# Reading a nanobody interface on a helix-turn-helix domain

## The starting design

The starting design is a 124-residue nanobody directed at a helix-turn-helix DNA-binding domain protein.

Target sequence: MKVLITRGVHRVLTAIHDAPAPPTGLEICRTTGKGSGTVYPILDRLGRAGWIGTRPHPTRDGAWVYHLTYLGQLRAGLEPAARRE

Starting nanobody: QVQLQESGGGLVQAGGSLKLSCTASGLTFSKYAMGWFRQIARKKREFVASIMPGGWGTNYLDSVKGRFIISRDDAKNTLYLQMNSLKPEDTAVYYCAANDGDGGDLTSESIKYWGQGTQVTVSS

Predicted structure:
Amino acid sequence: MKVLITRGVHRVLTAIHDAPAPPTGLEICRTTGKGSGTVYPILDRLGRAGWIGTRPHPTRDGAWVYHLTYLGQLRAGLEPAARRE
Amino acid sequence: QVQLQESGGGLVQAGGSLKLSCTASGLTFSKYAMGWFRQIARKKREFVASIMPGGWGTNYLDSVKGRFIISRDDAKNTLYLQMNSLKPEDTAVYYCAANDGDGGDLTSESIKYWGQGTQVTVSS
């Protein structure tokens, strides 16, 4: 699946990349200033394309946190966090 | 009028396998995050596994990871749980769960629809 990097998509990708720990969907909404009706369809498109993955939330069963995959970092032109530091 | 119907439960010896199914009606299945919870007697319902809409991401309870496999067939409106290497501790009523809000989270507070449950009993 191809993903066009619109301004909204770029803001979501950046929010995930720059977060100090993998964020929840609600944290992405807060960081981007966009509502869930905008953010969650973007996350679904990114997930289906393999640009992001999920992990279990550290303390809330059934909740998800999001991270960029290696493919997502390459396609978005973002540096992996390890290389930045 | 949304209905989630589980099937495939039963009695199995420790080390055995079962495959649970959950057929959904009255909803656009492909838009829902789906999951399985279980209830051991006198305890709260426990998260077991979840799968994102379209199957792009999965989560598992640590104690079942590597033994259970969640999957979905959106063409059949059906959610599955393949349960391998079953242990007596897996004995519970298993519930299908669905949510289309909150980015597909399946917390007890976010779940919109529940199934009726199917009994899984693992004997030693």

Numbering is sequential along each chain, with no antibody scheme applied. All structures and binding outcomes here are computed predictions, and none has been measured.

In the binder's CDR2, W56 hydrogen-bonds to target D44 and lies across target G47, R48, I52, G53, T54 and Y66, where a helix meets the strands. Binder M52 and N59 rest against target W64. CDR3 residues 104 to 107 follow target G62 to W64, making backbone hydrogen bonds, and framework F47 also touches target G62.

Each trial mutates the parent, meaning the best design so far, and is compared with it.

## CDR2 and its neighbours

What does N59Y do in CDR2? It is predicted to diminish binding sharply. Binder N59 sits against target P56 and W64, whereas the tyrosine variant has no reliable pose. A rigid aromatic ring may fit poorly here.

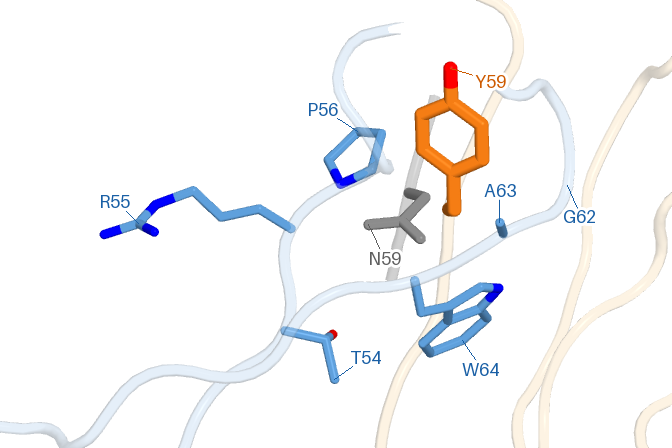
N59Y near target P56 and W64, with the old side chain gray, the new one orange and target residues blue. The close-ups each come from a single predicted structure, whose polar contacts are dashed; the text follows the consensus of the predictions, so the two can differ.

How does G54P, in the same loop, fare? The predicted effect is strongly negative. Binder G54 only grazes target R48, and the variant cannot be placed with confidence. The loop may need backbone angles that glycine allows and proline forbids.

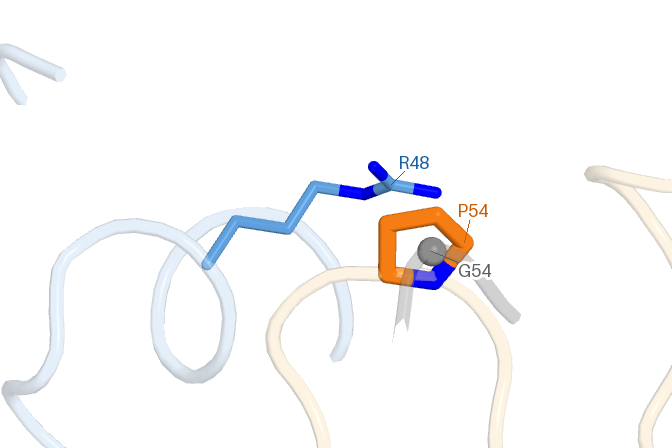
G54P beside target R48, with the variant laid onto the parent's pose.

What follows from W56N in CDR2? This mutation is expected to reduce affinity. Asparagine merely brushes target D44, G47 and R48, giving up the tryptophan's hydrogen bond and broad packing. Binder D102 gains a hydrogen bond to target S36, apparently too little to replace the buried ring.

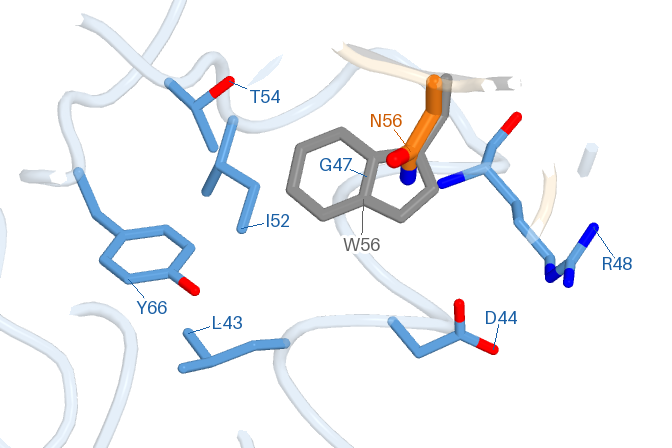
W56N among target D44, G47, R48, I52, T54 and Y66.

What about N59P? Predicted binding is essentially unchanged, and the parent stays. Proline adds target T54 and R55 to the existing contacts, while binder A33 and L106 gain packing on target W64. Binder G104 and D105 lose their hydrogen bonds to that residue, so gains and losses may cancel.

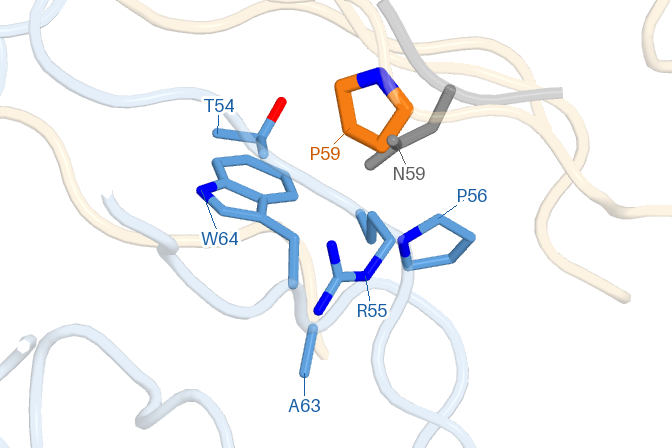
N59P beside target T54, R55, P56 and W64.

How do G57P in CDR2 and D102G in CDR3 act together? The variant is a far poorer predicted binder. In the parent, binder G57 lightly touches target T54 and W64, and binder D102 skims target Y40. No dependable pose emerges, and the two mutations cannot be judged separately.

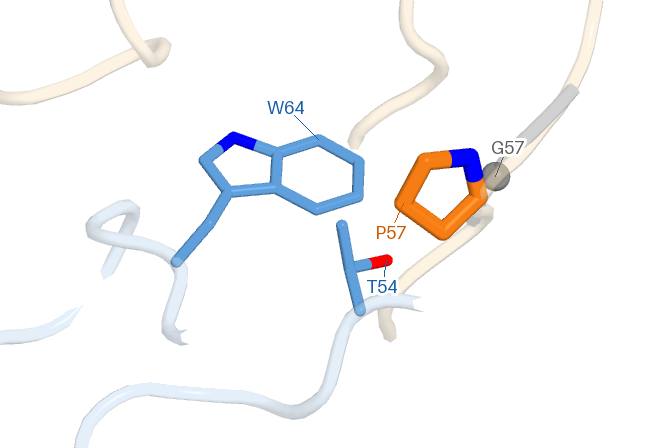
G57P near target T54 and W64, with the variant laid onto the parent's pose.

What happens with P53L and G54L in CDR2? The pair is predicted to bind worse. The original residues lie at the edge of contact with target R48, and binder P53 with target D44 too. The variant's placement is uncertain. Two leucines may disturb the turn or suit this charged surface poorly, but neither is tested alone.

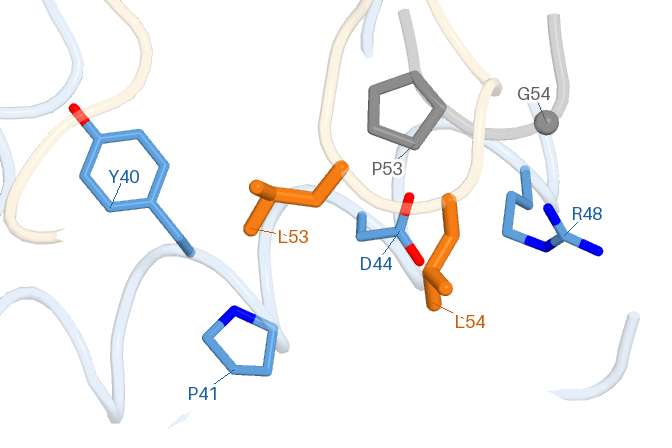
P53L and G54L near target Y40, D44 and R48.

How does N59W compare with the parent? Its predicted effect is negative. Tryptophan keeps contact with target P56 and W64 and adds R55, and binder D102 bonds to target S36, but binder F47 leaves target G62. As with tyrosine, a bulky ring seems awkward, though size alone cannot explain why the smaller tyrosine fares worse.

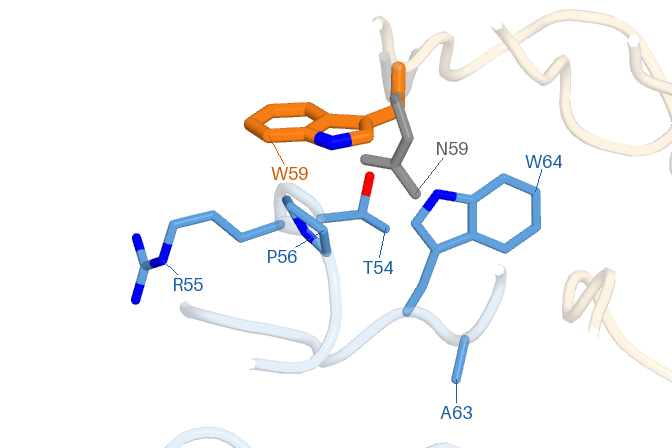
N59W beside target R55, P56 and W64.

## Between the target's G62 loop and its D44 helix

What does L106I do in CDR3? Predicted affinity holds about level, so the mutation is not kept. Both residues make the same backbone hydrogen bond to target G62, which plausibly explains the tolerance. New contacts from binder D102 to target S36 and Y40 bring no clear benefit.

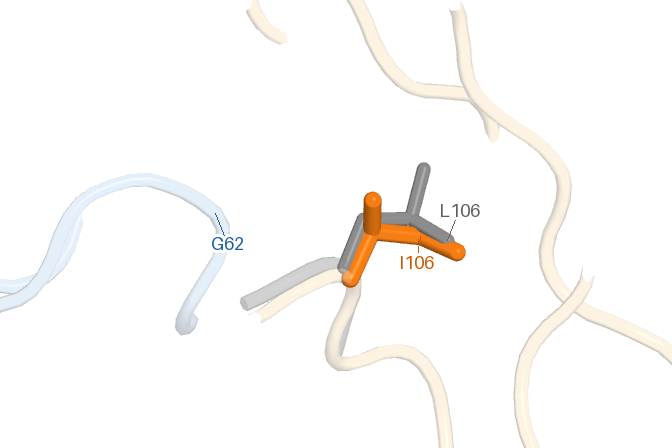
L106I next to target G62.

What is the effect of M52R in CDR2? It is predicted to boost binding, and this variant becomes the parent. Arginine packs on target W64 as methionine does, and adds a salt bridge to target D44. Binder P53 and L106 gain packing on target D44 and W64, respectively. A long side chain with a positive tip seems to serve both ring and acid, outweighing the hydrogen bonds to target W64 that binder G104 and D105 lose.

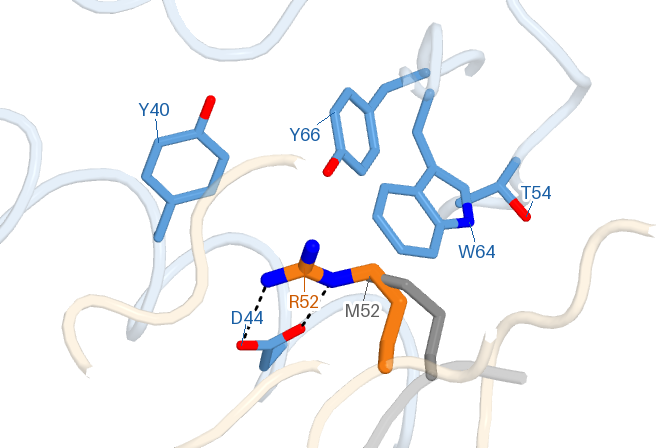
M52R among target Y40, D44, W64 and Y66.

Next door, how does P53R fare? It is expected to reduce affinity. Packing on target D44 gives way to a salt bridge, binder R52 gains contacts with target Y66, and binder D105 regains its hydrogen bond, while binder L106 slips off target W64. These contacts do not readily explain the outcome. Proline may help by holding the loop's shape.

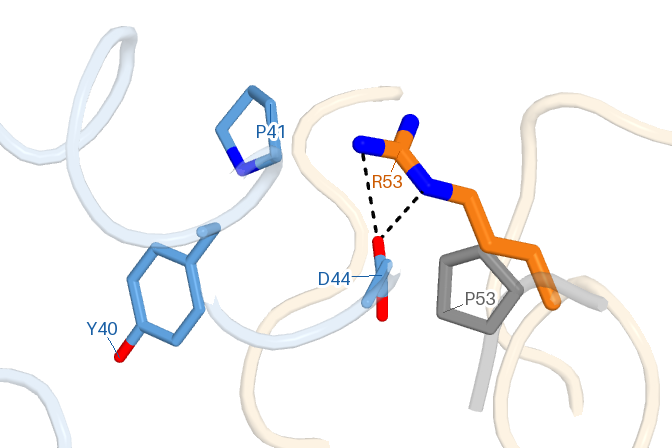
P53R near target Y40, P41 and D44.

What comes of A33F in CDR1? The variant is predicted to bind much worse. Alanine touches target W64, and phenylalanine reaches target Y40 as well. Binder R52 gains a hydrogen bond to target Y66 but loses its salt bridge, binder P53 leaves target D44, and binder W56 leaves target Y66. The ring probably crowds CDR2 out of position.

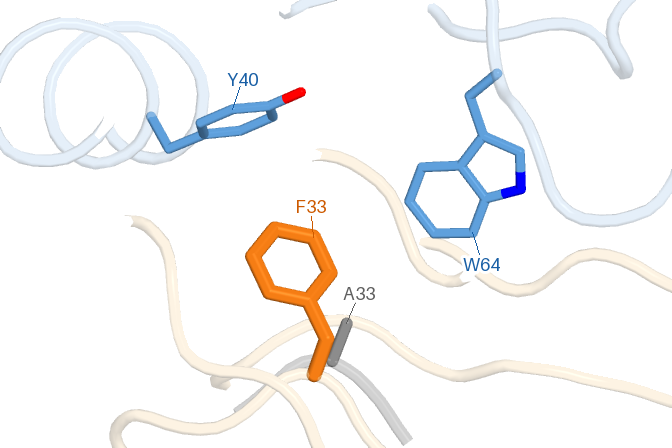
A33F beside target Y40 and W64.

## Around target Y40 and W64

How does G104P in CDR3 turn out? It is a poorer predicted binder. Where glycine hardly meets target Y40 and W64, proline packs on both and makes a backbone hydrogen bond to W64. Binder R52 also engages target Y66, but binder S50, P53 and W56 lose packing on target W64, D44 and R48, respectively. The local gain seems to come at CDR2's expense.

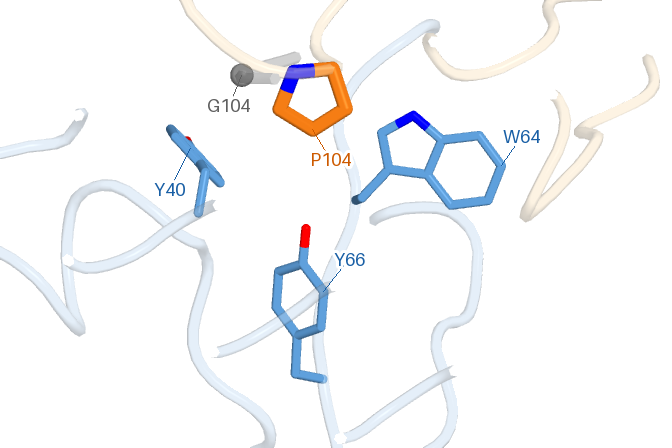
G104P near target Y40, W64 and Y66.

What if G57P in CDR2 is paired with D105I in CDR3? The predicted effect is large and negative. In the parent, binder G57 grazes target T54 and W64, and binder D105 rests on target A63. The variant yields no trustworthy pose. Both pairs containing G57P fare this way, which casts suspicion on the proline without isolating it.

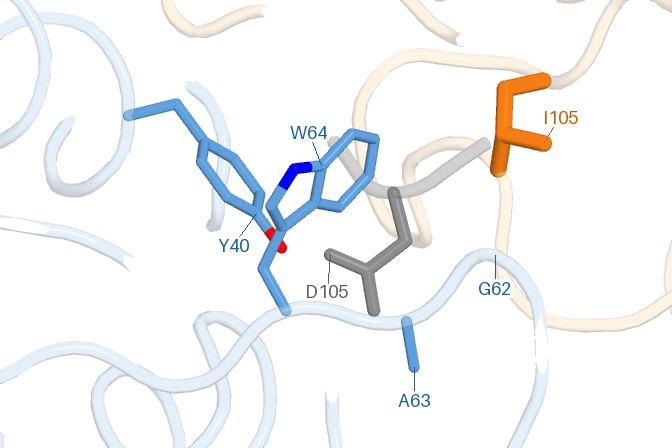
D105I near target Y40, G62, A63 and W64.

What do I51V and N59M do together in CDR2? They are expected to enhance affinity, and both are carried forward. Binder position 51 stays marginal to target W64, while methionine extends the packing at 59 from target P56 and W64 to G62 and A63. Hydrogen bonds form from binder R52 to target Y66 and from binder G57 and D105 to target W64. A flexible nonpolar chain may fit where aromatic rings struggle, although the credit belongs to the pair.

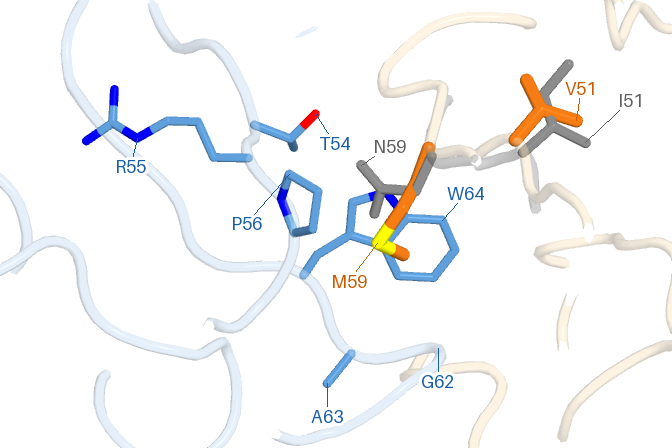
N59M and I51V, with target P56, G62, A63 and W64.

How does G103P affect CDR3? It is predicted to diminish binding. Glycine scarcely touches target Y40, and the proline variant makes a backbone hydrogen bond to it. However, the bonds from binder R52 to target Y66 and from binder D105 to target W64 disappear. Stiffening this loop may compromise its fit elsewhere.

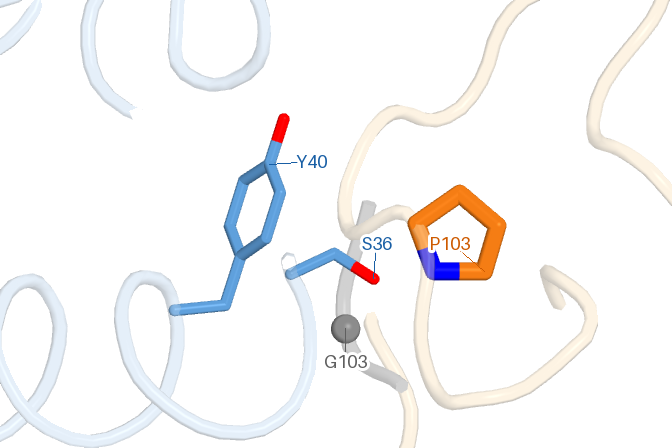
G103P near target S36 and Y40, with the parent laid onto the variant's pose.

What does S50G do at the base of CDR2? The predicted effect is positive, and the mutation is kept. Serine presses on target W64, whereas glycine barely reaches it. Packing on target G62 passes from binder T107 to binder L106. These small shifts leave the gain largely unexplained, though removing the side chain may give the target's ring room to settle.

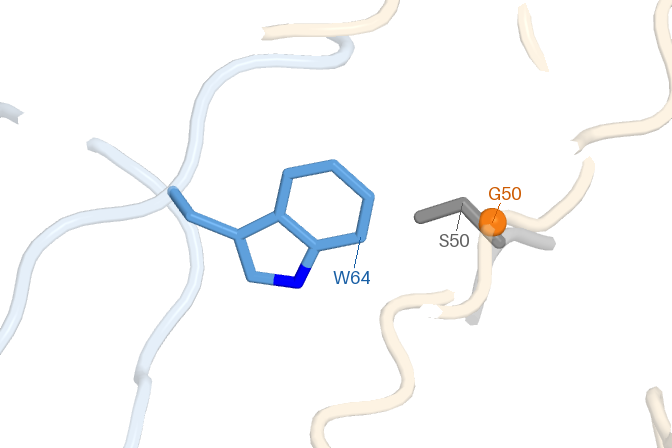
S50G beside target W64.

## The resulting complex

The best design carries S50G, I51V, M52R and N59M. It has a confidently modelled interface and is predicted to bind far better than the starting nanobody.

Final nanobody: QVQLQESGGGLVQAGGSLKLSCTASGLTFSKYAMGWFRQIARKKREFVAGVRPGGWGTMYLDSVKGRFIISRDDAKNTLYLQMNSLKPEDTAVYYCAANDGDGGDLTSESIKYWGQGTQVTVSS

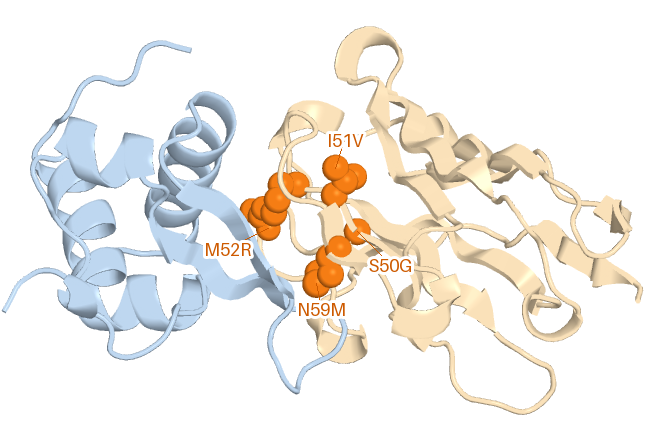
The final complex, with the target pale blue, the binder pale orange and side chains that differ from the start as orange spheres.

## What this target wants from a binder

The predictions favor a binder built around target W64 and D44. A broad aromatic side chain at binder position 56, here tryptophan, covers the junction of helix and strands and hydrogen-bonds to target D44. Arginine at binder 52 pairs with that acid while packing on target W64. Near this ring, small residues are favored at binder 33 and 50, as is flexible methionine at 59, tested only alongside valine at 51.

CDR3 holds the target's loop and adjoining strand, with binder D105 and L106 bonding to the backbone of target W64 and G62. Leucine and isoleucine serve about equally at 106. In the final model, binder D102 also bonds to target S36, and binder E109 forms a salt bridge with target R60.

The predictions disfavor aromatic rings at binder 33 and 59, asparagine at 56, arginine in place of P53, and proline in place of the glycines at 54, 103, 104 and probably 57. A new contact is a poor guide on its own, because it often comes at the cost of others nearby.